# Nanobody variants against a bS18 alanine N-acetyltransferase

The target was the [ribosomal protein bS18]-alanine N-acetyltransferase from Alcanivoracaceae, an enzyme that acetylates the amino terminus of a small-subunit ribosomal protein.

Target sequence: MAEITDHVRLRTMTSADLERVLAVEQACQLTPWSMANFRSCLSSGYRCKVATHEGEITGFMVLSAVLDEAHLLNIAVAPAWQRRGIARWMLEQAIARAVDEDMSVMYLEVRAGNRGARKLYKQLGFEICGRRPGYYRAEEGHEDAVLMTLML

Starting nanobody sequence: QVQLVESGGALVQPGGSLRLSCAASGFSVSDYNMRWYRQAPGKEREWVAYILFFGGSTGYEDSVKGRFTISRDDARNTVYLQMNSLKPEDTAVYYCAKDNFGYASDDFLSWGQGTQVTVSS

This is the structural model for those sequences.
Amino acid sequence: MAEITDHVRLRTMTSADLERVLAVEQACQLTPWSMANFRSCLSSGYRCKVATHEGEITGFMVLSAVLDEAHLLNIAVAPAWQRRGIARWMLEQAIARAVDEDMSVMYLEVRAGNRGARKLYKQLGFEICGRRPGYYRAEEGHEDAVLMTLML
Amino acid sequence: QVQLVESGGALVQPGGSLRLSCAASGFSVSDYNMRWYRQAPGKEREWVAYILFFGGSTGYEDSVKGRFTISRDDARNTVYLQMNSLKPEDTAVYYCAKDNFGYASDDFLSWGQGTQVTVSS
Repeated sequence: MAEITDHVRLRTMTSADLERVLAVEQACQLTPWSMANFRSCLSSGYRCKVATHEGEITGFMVLSAVLDEAHLLNIAVAPAWQRRGIARWMLEQAIARAVDEDMSVMYLEVRAGNRGARKLYKQLGFEICGRRPGYYRAEEGHEDAVLMTLML
Repeated sequence: QVQLVESGGALVQPGGSLRLSCAASGFSVSDYNMRWYRQAPGKEREWVAYILFFGGSTGYEDSVKGRFTISRDDARNTVYLQMNSLKPEDTAVYYCAKDNFGYASDDFLSWGQGTQVTVSS
């Protein structure tokens, strides 16, 4: 059987994608980024990618690459496309590129309560290396981030 | 509340040295990537240097490599920019910045108010 990810393409995000990207972000995140945040990422040279299936945006990711370190800033998959391996596939593409570029580490923050994302990252080889107390806003108060690293 | 207060800017002669300080409060400088930017009159703010929290690696814009050194003192919660062999083109307001990755979704960087460096004879 063909995997759905055999038919998903990863391409550079453009300004024309931003309304659809923001819709995905708003559908997925407890405290979503703003349109201004996405515009800033494009103008600041971050690695902004969209995952597409037959022209439809199914997900996106944003990374910062600085010296020999990569930082996953945001990743989301549209609700209609979730649980089909697209998030894992996007991360595998980013990890492969980082290895090809001789990066030393990829790291990320994730909400302490986001068990699903933490499980995915662990399966990809990320290990917990710290916490950032109260890093994320929550509906009431704040939520810690777990800091995870993948040594490359 | 996050605050960044830059100090140490001055008028200096070409070839001189300065050390800028960025005193931080509301967070630990060892937990975040910290950066220096500068803005010359009539120009956009440009990146100068960063220090990464994870491994402590540092990076510099090409025109300042070998002349500027970023460092941090965790006990004083302060980031420094040592500037040597200063040139007139280094004249700018220098800003300290904290990376907010994943936190305040409205802003990726928190900024200080800046400190003026002027290099002229």

The site on the target spanned several strands, where hydrophobic residues such as Val66, Leu73, Tyr107 and Leu147 were mixed with the acidic Glu69 and Glu109. Loops contributed Trp33, Leu67, Asp68 and the stretch from Tyr135 to Arg137, while Asn37, Ser40 and Cys41 lay on a helix.

All structures and outcomes here came from a structure prediction model rather than from measurement, and real binding may differ. Residues are numbered sequentially along each chain, not by an antibody scheme. Each variant was built on and compared with the working design, the best one at that point.

## Variant 1: Leu52Tyr, Phe53Asp and Phe101Leu

In the nanobody's CDR2, Leu52 rested against target Val66 and Glu69, and Phe53 against target Tyr107 and Leu147. In CDR3, Phe101 touched target His71 and Leu73 and made a backbone hydrogen bond to Tyr135.

Together the three replacements were predicted to be harmful, and the starting design stayed. The variant could not be placed reliably on the target. Putting an aspartate on a hydrophobic patch was plausibly costly, though its effect could not be separated from the others.

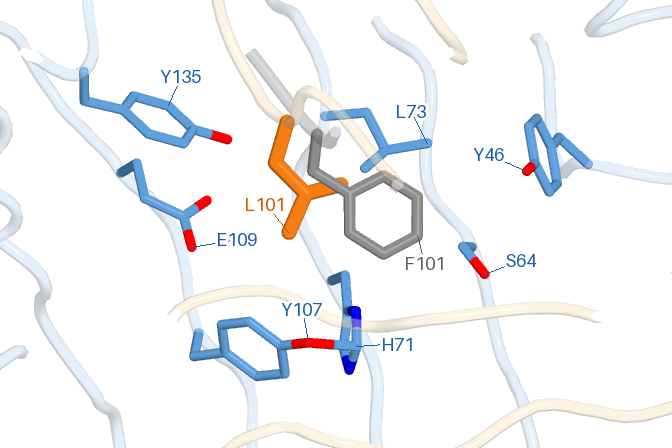
Phe101Leu, with the old side chain in gray, the new one in orange and target residues, including His71, Leu73 and Tyr135, in blue. Throughout, dashed lines are the polar contacts of just the one model drawn; the text goes by what most predictions agree on, which may be fewer bonds.

## Variant 2: Tyr32Phe, Tyr50Asp and Phe108Glu

Tyr32 in CDR1 lay against target Arg132 and Tyr135, and Tyr50 in CDR2 against target Val66. Phe108 in CDR3 covered target Trp33, Asn37, Cys41 and Tyr46.

This variant was inferior by the score and was set aside. No dependable pose emerged. Two aromatic rings had become carboxylates, which probably suited these largely nonpolar surfaces poorly, but no single replacement could be blamed.

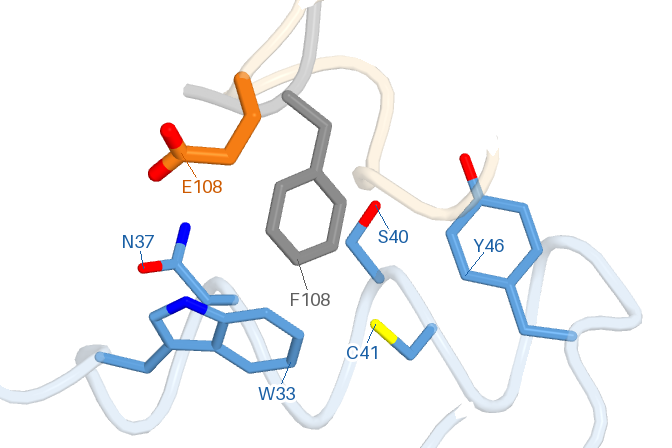
Phe108Glu near target Trp33, Asn37, Cys41 and Tyr46, with the variant laid onto the earlier design's pose.

## Variant 3: Gly55Thr

Gly55 in CDR2 only grazed target Glu69. Threonine here was computed to be favorable and entered the working design.

Thr55 lay against target Asp68 and Glu69 and hydrogen-bonded to both, and the nanobody gained backbone hydrogen bonds from positions 54 and 55 to Glu69. The likely explanation was that a small hydroxyl-bearing side chain gave this acidic edge a partner that glycine could not supply.

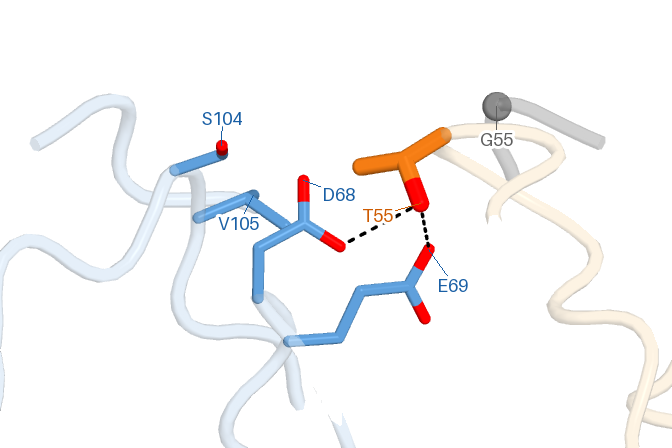
Gly55Thr beside target Asp68, Glu69, Ser104 and Val105.

## Variant 4: Asp31Gln, Ser57Lys and Phe101Gly

Asp31 in CDR1 made a backbone hydrogen bond to target Arg132. Ser57 in CDR2 touched target Leu67 and hydrogen-bonded to Asp68, while Phe101 in CDR3 sat on target His71 and Leu73.

The combination was superior by the score, and all three replacements were carried forward. Gln31 kept the backbone bond, Lys57 formed a salt bridge with target Asp68, and Gly101 made only marginal contact. Elsewhere, the nanobody's Tyr103 gained hydrogen bonds to target Tyr135 and Arg137. Its Phe54 reached target Cys129 but lost the bond to Glu69, and its Thr55 let go of target Asp68. The new charge pair or a more flexible CDR3 may have helped, but their shares were not resolved.

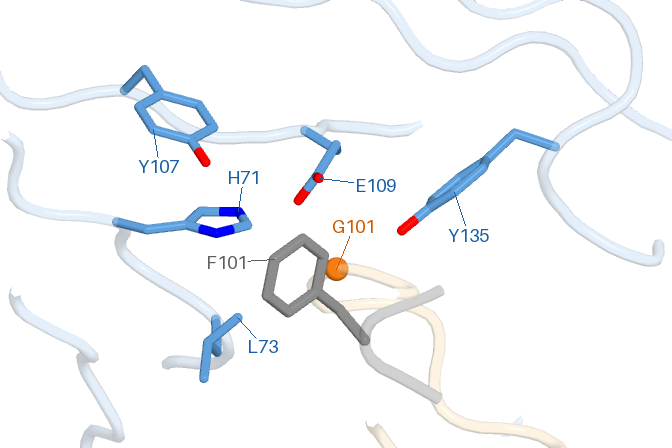
Phe101Gly among target His71, Leu73, Glu109 and Tyr135.

## Variant 5: Ala104Gly

Ala104 in CDR3 leaned on target Trp33 and made a backbone hydrogen bond to Asn37. Removing its methyl group was predicted to be harmful, so alanine stayed.

Gly104 merely brushed target Pro32, Trp33 and Asn37, although the nanobody's Tyr50 picked up target Leu67. The methyl probably provided a small hydrophobic contact and steadied the backbone for its hydrogen bond.

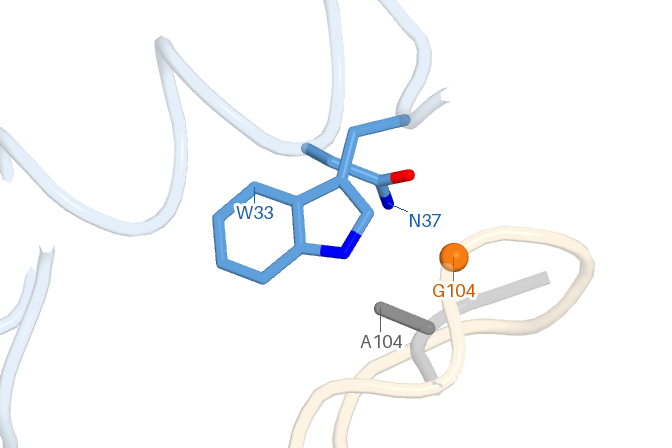
Ala104Gly next to target Trp33 and Asn37.

## Variant 6: Gly101Val, Gly102Tyr and Phe108Trp

Within CDR3, Gly101 had little contact, whereas Gly102 made backbone hydrogen bonds to target Trp33, Glu109 and Tyr135. The ring of Phe108 lay on target Trp33, Asn37, Ser40 and Cys41.

Enlarging all three was computed to be strongly unfavorable, and none was kept. Val101 touched target His71 and Glu109, Tyr102 reached target Thr31, Tyr135 and Tyr136, and Trp108 hydrogen-bonded to target Ser40. However, position 102 kept only its backbone bond to Tyr135, and the nanobody's Asn100 and Tyr103 lost their hydrogen bonds to the target. The added bulk seemed to make new contacts at the expense of the loop's existing network.

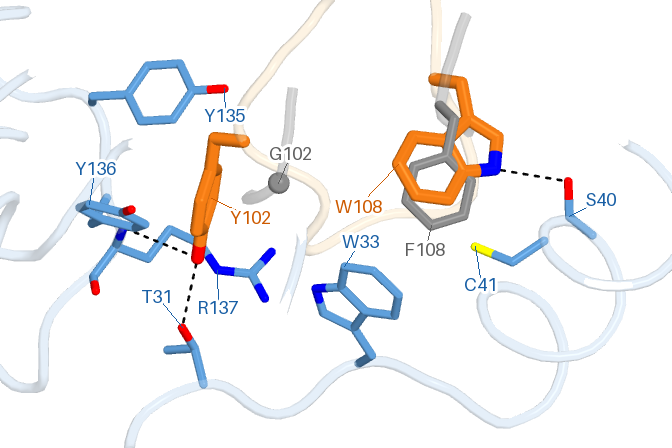
Phe108Trp and Gly102Tyr with target residues including Thr31, Trp33, Ser40 and Tyr135.

## Variant 7: Gly59Ser, Tyr103Gly and Asp106Glu

Gly59 in CDR2 scarcely reached target Leu67. Tyr103 in CDR3 lay along target Tyr135, Tyr136 and Arg137, with a backbone hydrogen bond to Tyr135 and a further bond to the backbone of Arg137. Asp106, also in CDR3, made a backbone hydrogen bond to target Asn37.

By the score this variant was far inferior, and it was dropped. The nanobody shifted on the target: neither Ser59 nor Glu106 held a steady contact, and Gly103 paired backbone to backbone with target Leu67. Loss of the tyrosine was a plausible cause, though this variant alone could not establish it.

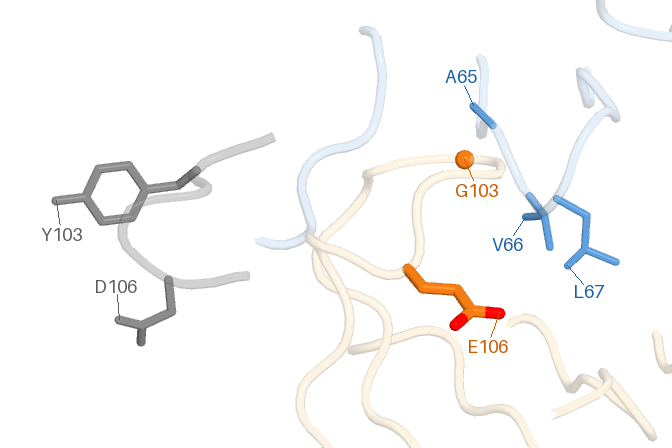
Tyr103Gly and Asp106Glu with target Ala65, Val66 and Leu67, the old binder laid onto the new pose.

## Variant 8: Tyr103Gly

Here the nanobody's Tyr103, which lay along target Tyr135 to Arg137, was replaced alone. The change was predicted to be very harmful, and tyrosine was retained.

The model found no convincing placement for the variant. Removing this one side chain was enough for a large loss, suggesting that it anchored CDR3 to the target loop.

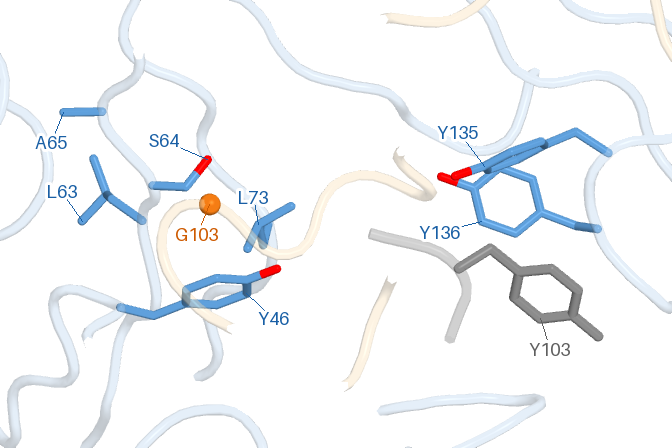
Tyr103Gly laid onto the earlier design's pose, with target residues including Tyr46, Leu73, Tyr135 and Tyr136.

## Variant 9: Leu52Tyr

Leu52 in CDR2 nestled against target Val66, Leu67 and Glu69. Tyrosine in its place was computed to be highly unfavorable and was not adopted.

The pose was too uncertain for contacts to be read. A long, rigid phenol may not have fitted the space that leucine occupied, which could also have contributed to the result of variant 1.

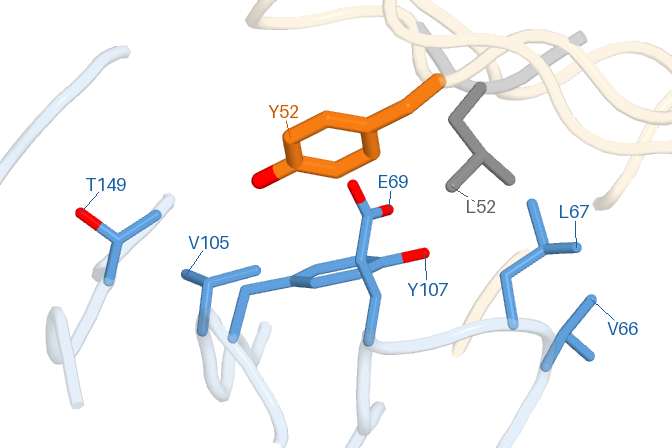
Leu52Tyr near target Val66, Leu67, Glu69 and Tyr107.

## Variant 10: Lys57Leu

Lys57 in CDR2 lay against target Asp68 and formed a salt bridge with it. The leucine variant was inferior by the score, leaving lysine in place.

Leu57 still touched the aspartate but could not pair with its charge. With no other contact changes, this pointed to the positive charge as the useful feature of the lysine.

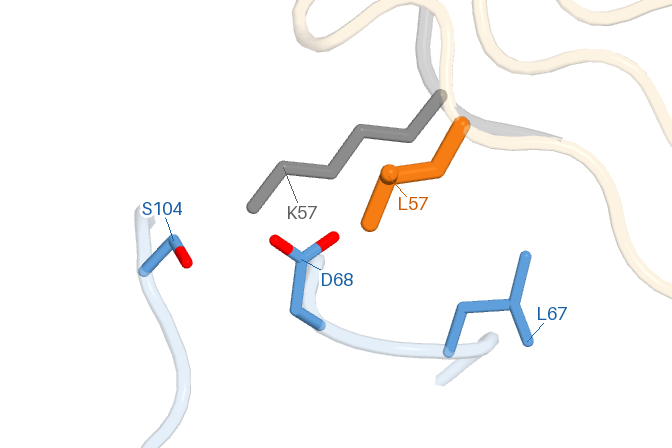
Lys57Leu beside target Leu67, Asp68 and Ser104.

## Variant 11: Tyr32Met

The ring of Tyr32 in CDR1 contacted target Arg132 and Tyr135. Methionine was predicted to be harmful here, and the working design was unchanged.

Met32 kept only the arginine contact. The nanobody's Phe53 also reached target Arg132, while its Leu52 lost target Val66. A flat aromatic ring probably suited the neighboring guanidinium and phenol groups better than a flexible thioether did.

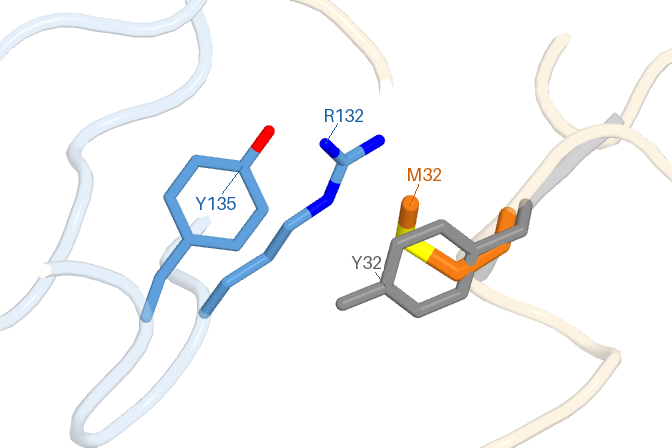
Tyr32Met with target Arg132 and Tyr135.

## Variant 12: Phe54Leu

Phe54 in CDR2 sat on target Val105, Cys129, Thr149 and Met151. Its replacement by leucine was predicted to be helpful, and this variant became the working design.

Leu54 kept target Thr149 and exchanged the other partners for Glu69 and Tyr107. The smaller, branched side chain may have settled more easily beside the nanobody's Leu52 and Phe53, which already touched those two residues. The contacts alone did not explain why the exchange was a gain.

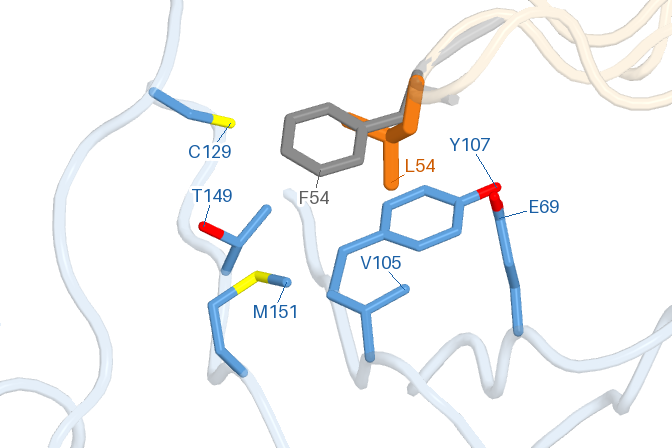
Phe54Leu among target Glu69, Val105, Tyr107, Cys129, Thr149 and Met151.

## Variant 13: Tyr103Gly

With Leu54 now in the nanobody, Tyr103 still lay along target Tyr135 to Arg137 and retained its hydrogen bonds. Glycine in this background was computed to be strongly unfavorable and was discarded.

The nanobody took a different pose, with Gly103 bonded backbone to backbone to target Leu67, as in variant 7. Every variant lacking this tyrosine had thus moved or lost a definite pose, supporting its role as an anchor.

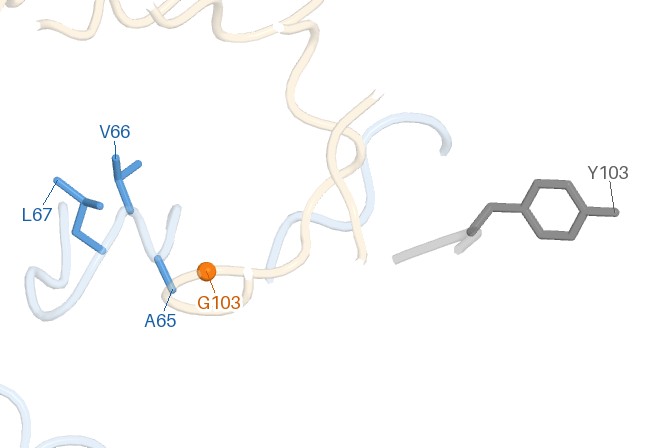
Tyr103Gly near target Ala65, Val66 and Leu67, with the old binder laid onto the new pose.

## Variant 14: Leu52Phe

Leu52 in CDR2 remained against target Val66, Leu67 and Glu69. Phenylalanine proved inferior by the score, so leucine was kept.

The ring held on to target Glu69 but left Val66 and Leu67 for Val105 and Tyr107. The nanobody's Leu54 lost target Glu69 and Tyr107 and touched Cys129 instead, and its Thr55 lost the hydrogen bond to Glu69 while its Tyr50 gained one. An aromatic ring here apparently crowded its CDR2 neighbors, consistent with the larger penalty for tyrosine.

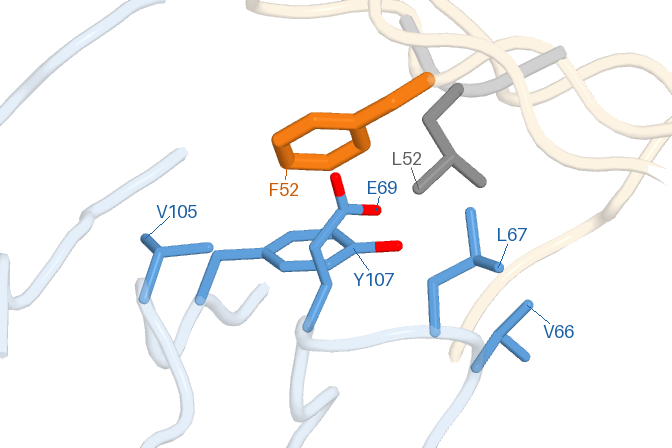
Leu52Phe with target Val66, Leu67, Glu69, Val105 and Tyr107.

## Variant 15: Gly102Tyr

Gly102 in CDR3 made backbone hydrogen bonds to target Trp33, Glu109 and Tyr135. On its own, tyrosine at this position was predicted to be very harmful, and glycine stayed.

Tyr102 rested on target Trp33 and Leu73, but those hydrogen bonds were gone. The nanobody also lost the contact of Tyr103 with target Arg137, the bond from Ala104 to target Asn37, and the contact of Leu54 with target Glu69. Glycine probably let the backbone approach more closely than a bulky residue could, which also fitted variant 6.

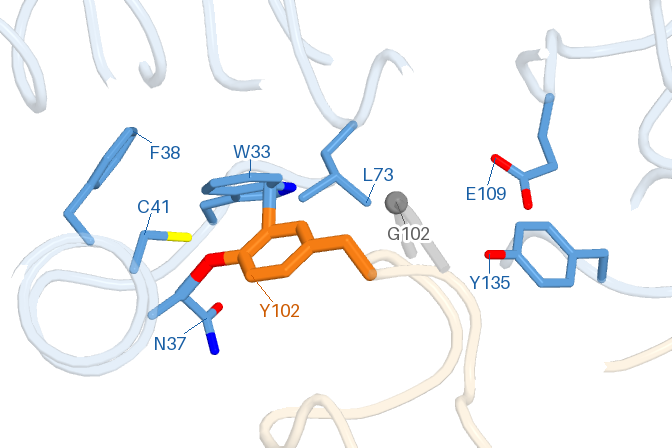
Gly102Tyr among target residues including Trp33, Leu73, Glu109 and Tyr135.

## The final design: Asp31Gln, Phe54Leu, Gly55Thr, Ser57Lys and Phe101Gly

The best design overall was variant 12, which included the replacements from variants 3 and 4. It was far superior to the start by the score, and its interface was predicted with confidence.

Final nanobody sequence: QVQLVESGGALVQPGGSLRLSCAASGFSVSQYNMRWYRQAPGKEREWVAYILFLTGKTGYEDSVKGRFTISRDDARNTVYLQMNSLKPEDTAVYYCAKDNGGYASDDFLSWGQGTQVTVSS

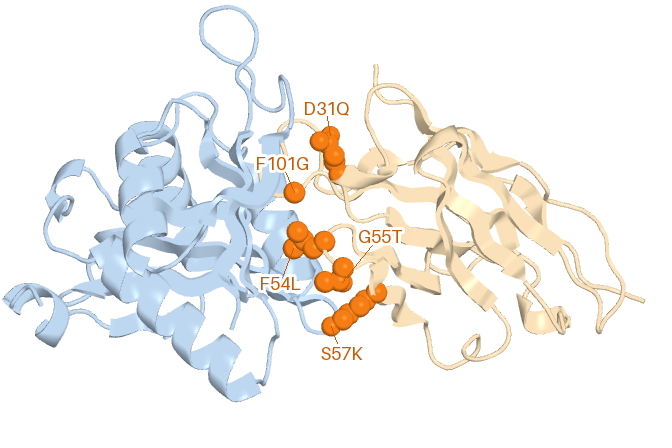
The whole final complex, with the target in pale blue, the nanobody in pale orange and the side chains that differ from the start as orange spheres.

## What the predictions favored against this target

In CDR3, the predictions favored a closely approaching backbone held by an aromatic anchor. Tyr103 lay along target Tyr135 to Arg137, Gly102 hydrogen-bonded to target Trp33, Glu109 and Tyr135, and Ala104 set its methyl on target Trp33. Phe108 covered the target's Trp33 and nearby helix, and glycine was accommodated at nanobody position 101, although neither position was varied alone.

In CDR2, they favored leucine over aromatic rings at 52 and 54, with polar partners for the acidic edge: threonine at 55 for target Glu69 and lysine at 57 for target Asp68. The nanobody's Tyr50 and Phe53 covered hydrophobic strand residues and its Asn33 hydrogen-bonded to target Tyr107, but their individual worth was untested. In CDR1, tyrosine at 32 was preferred to methionine beside target Arg132.

The changes most clearly to avoid in the nanobody were removing the Tyr103 side chain and putting tyrosine at 52 or 102. Smaller predicted penalties came with losing the charge at 57 or the methyl at 104, and with combinations that turned interface aromatics into acids.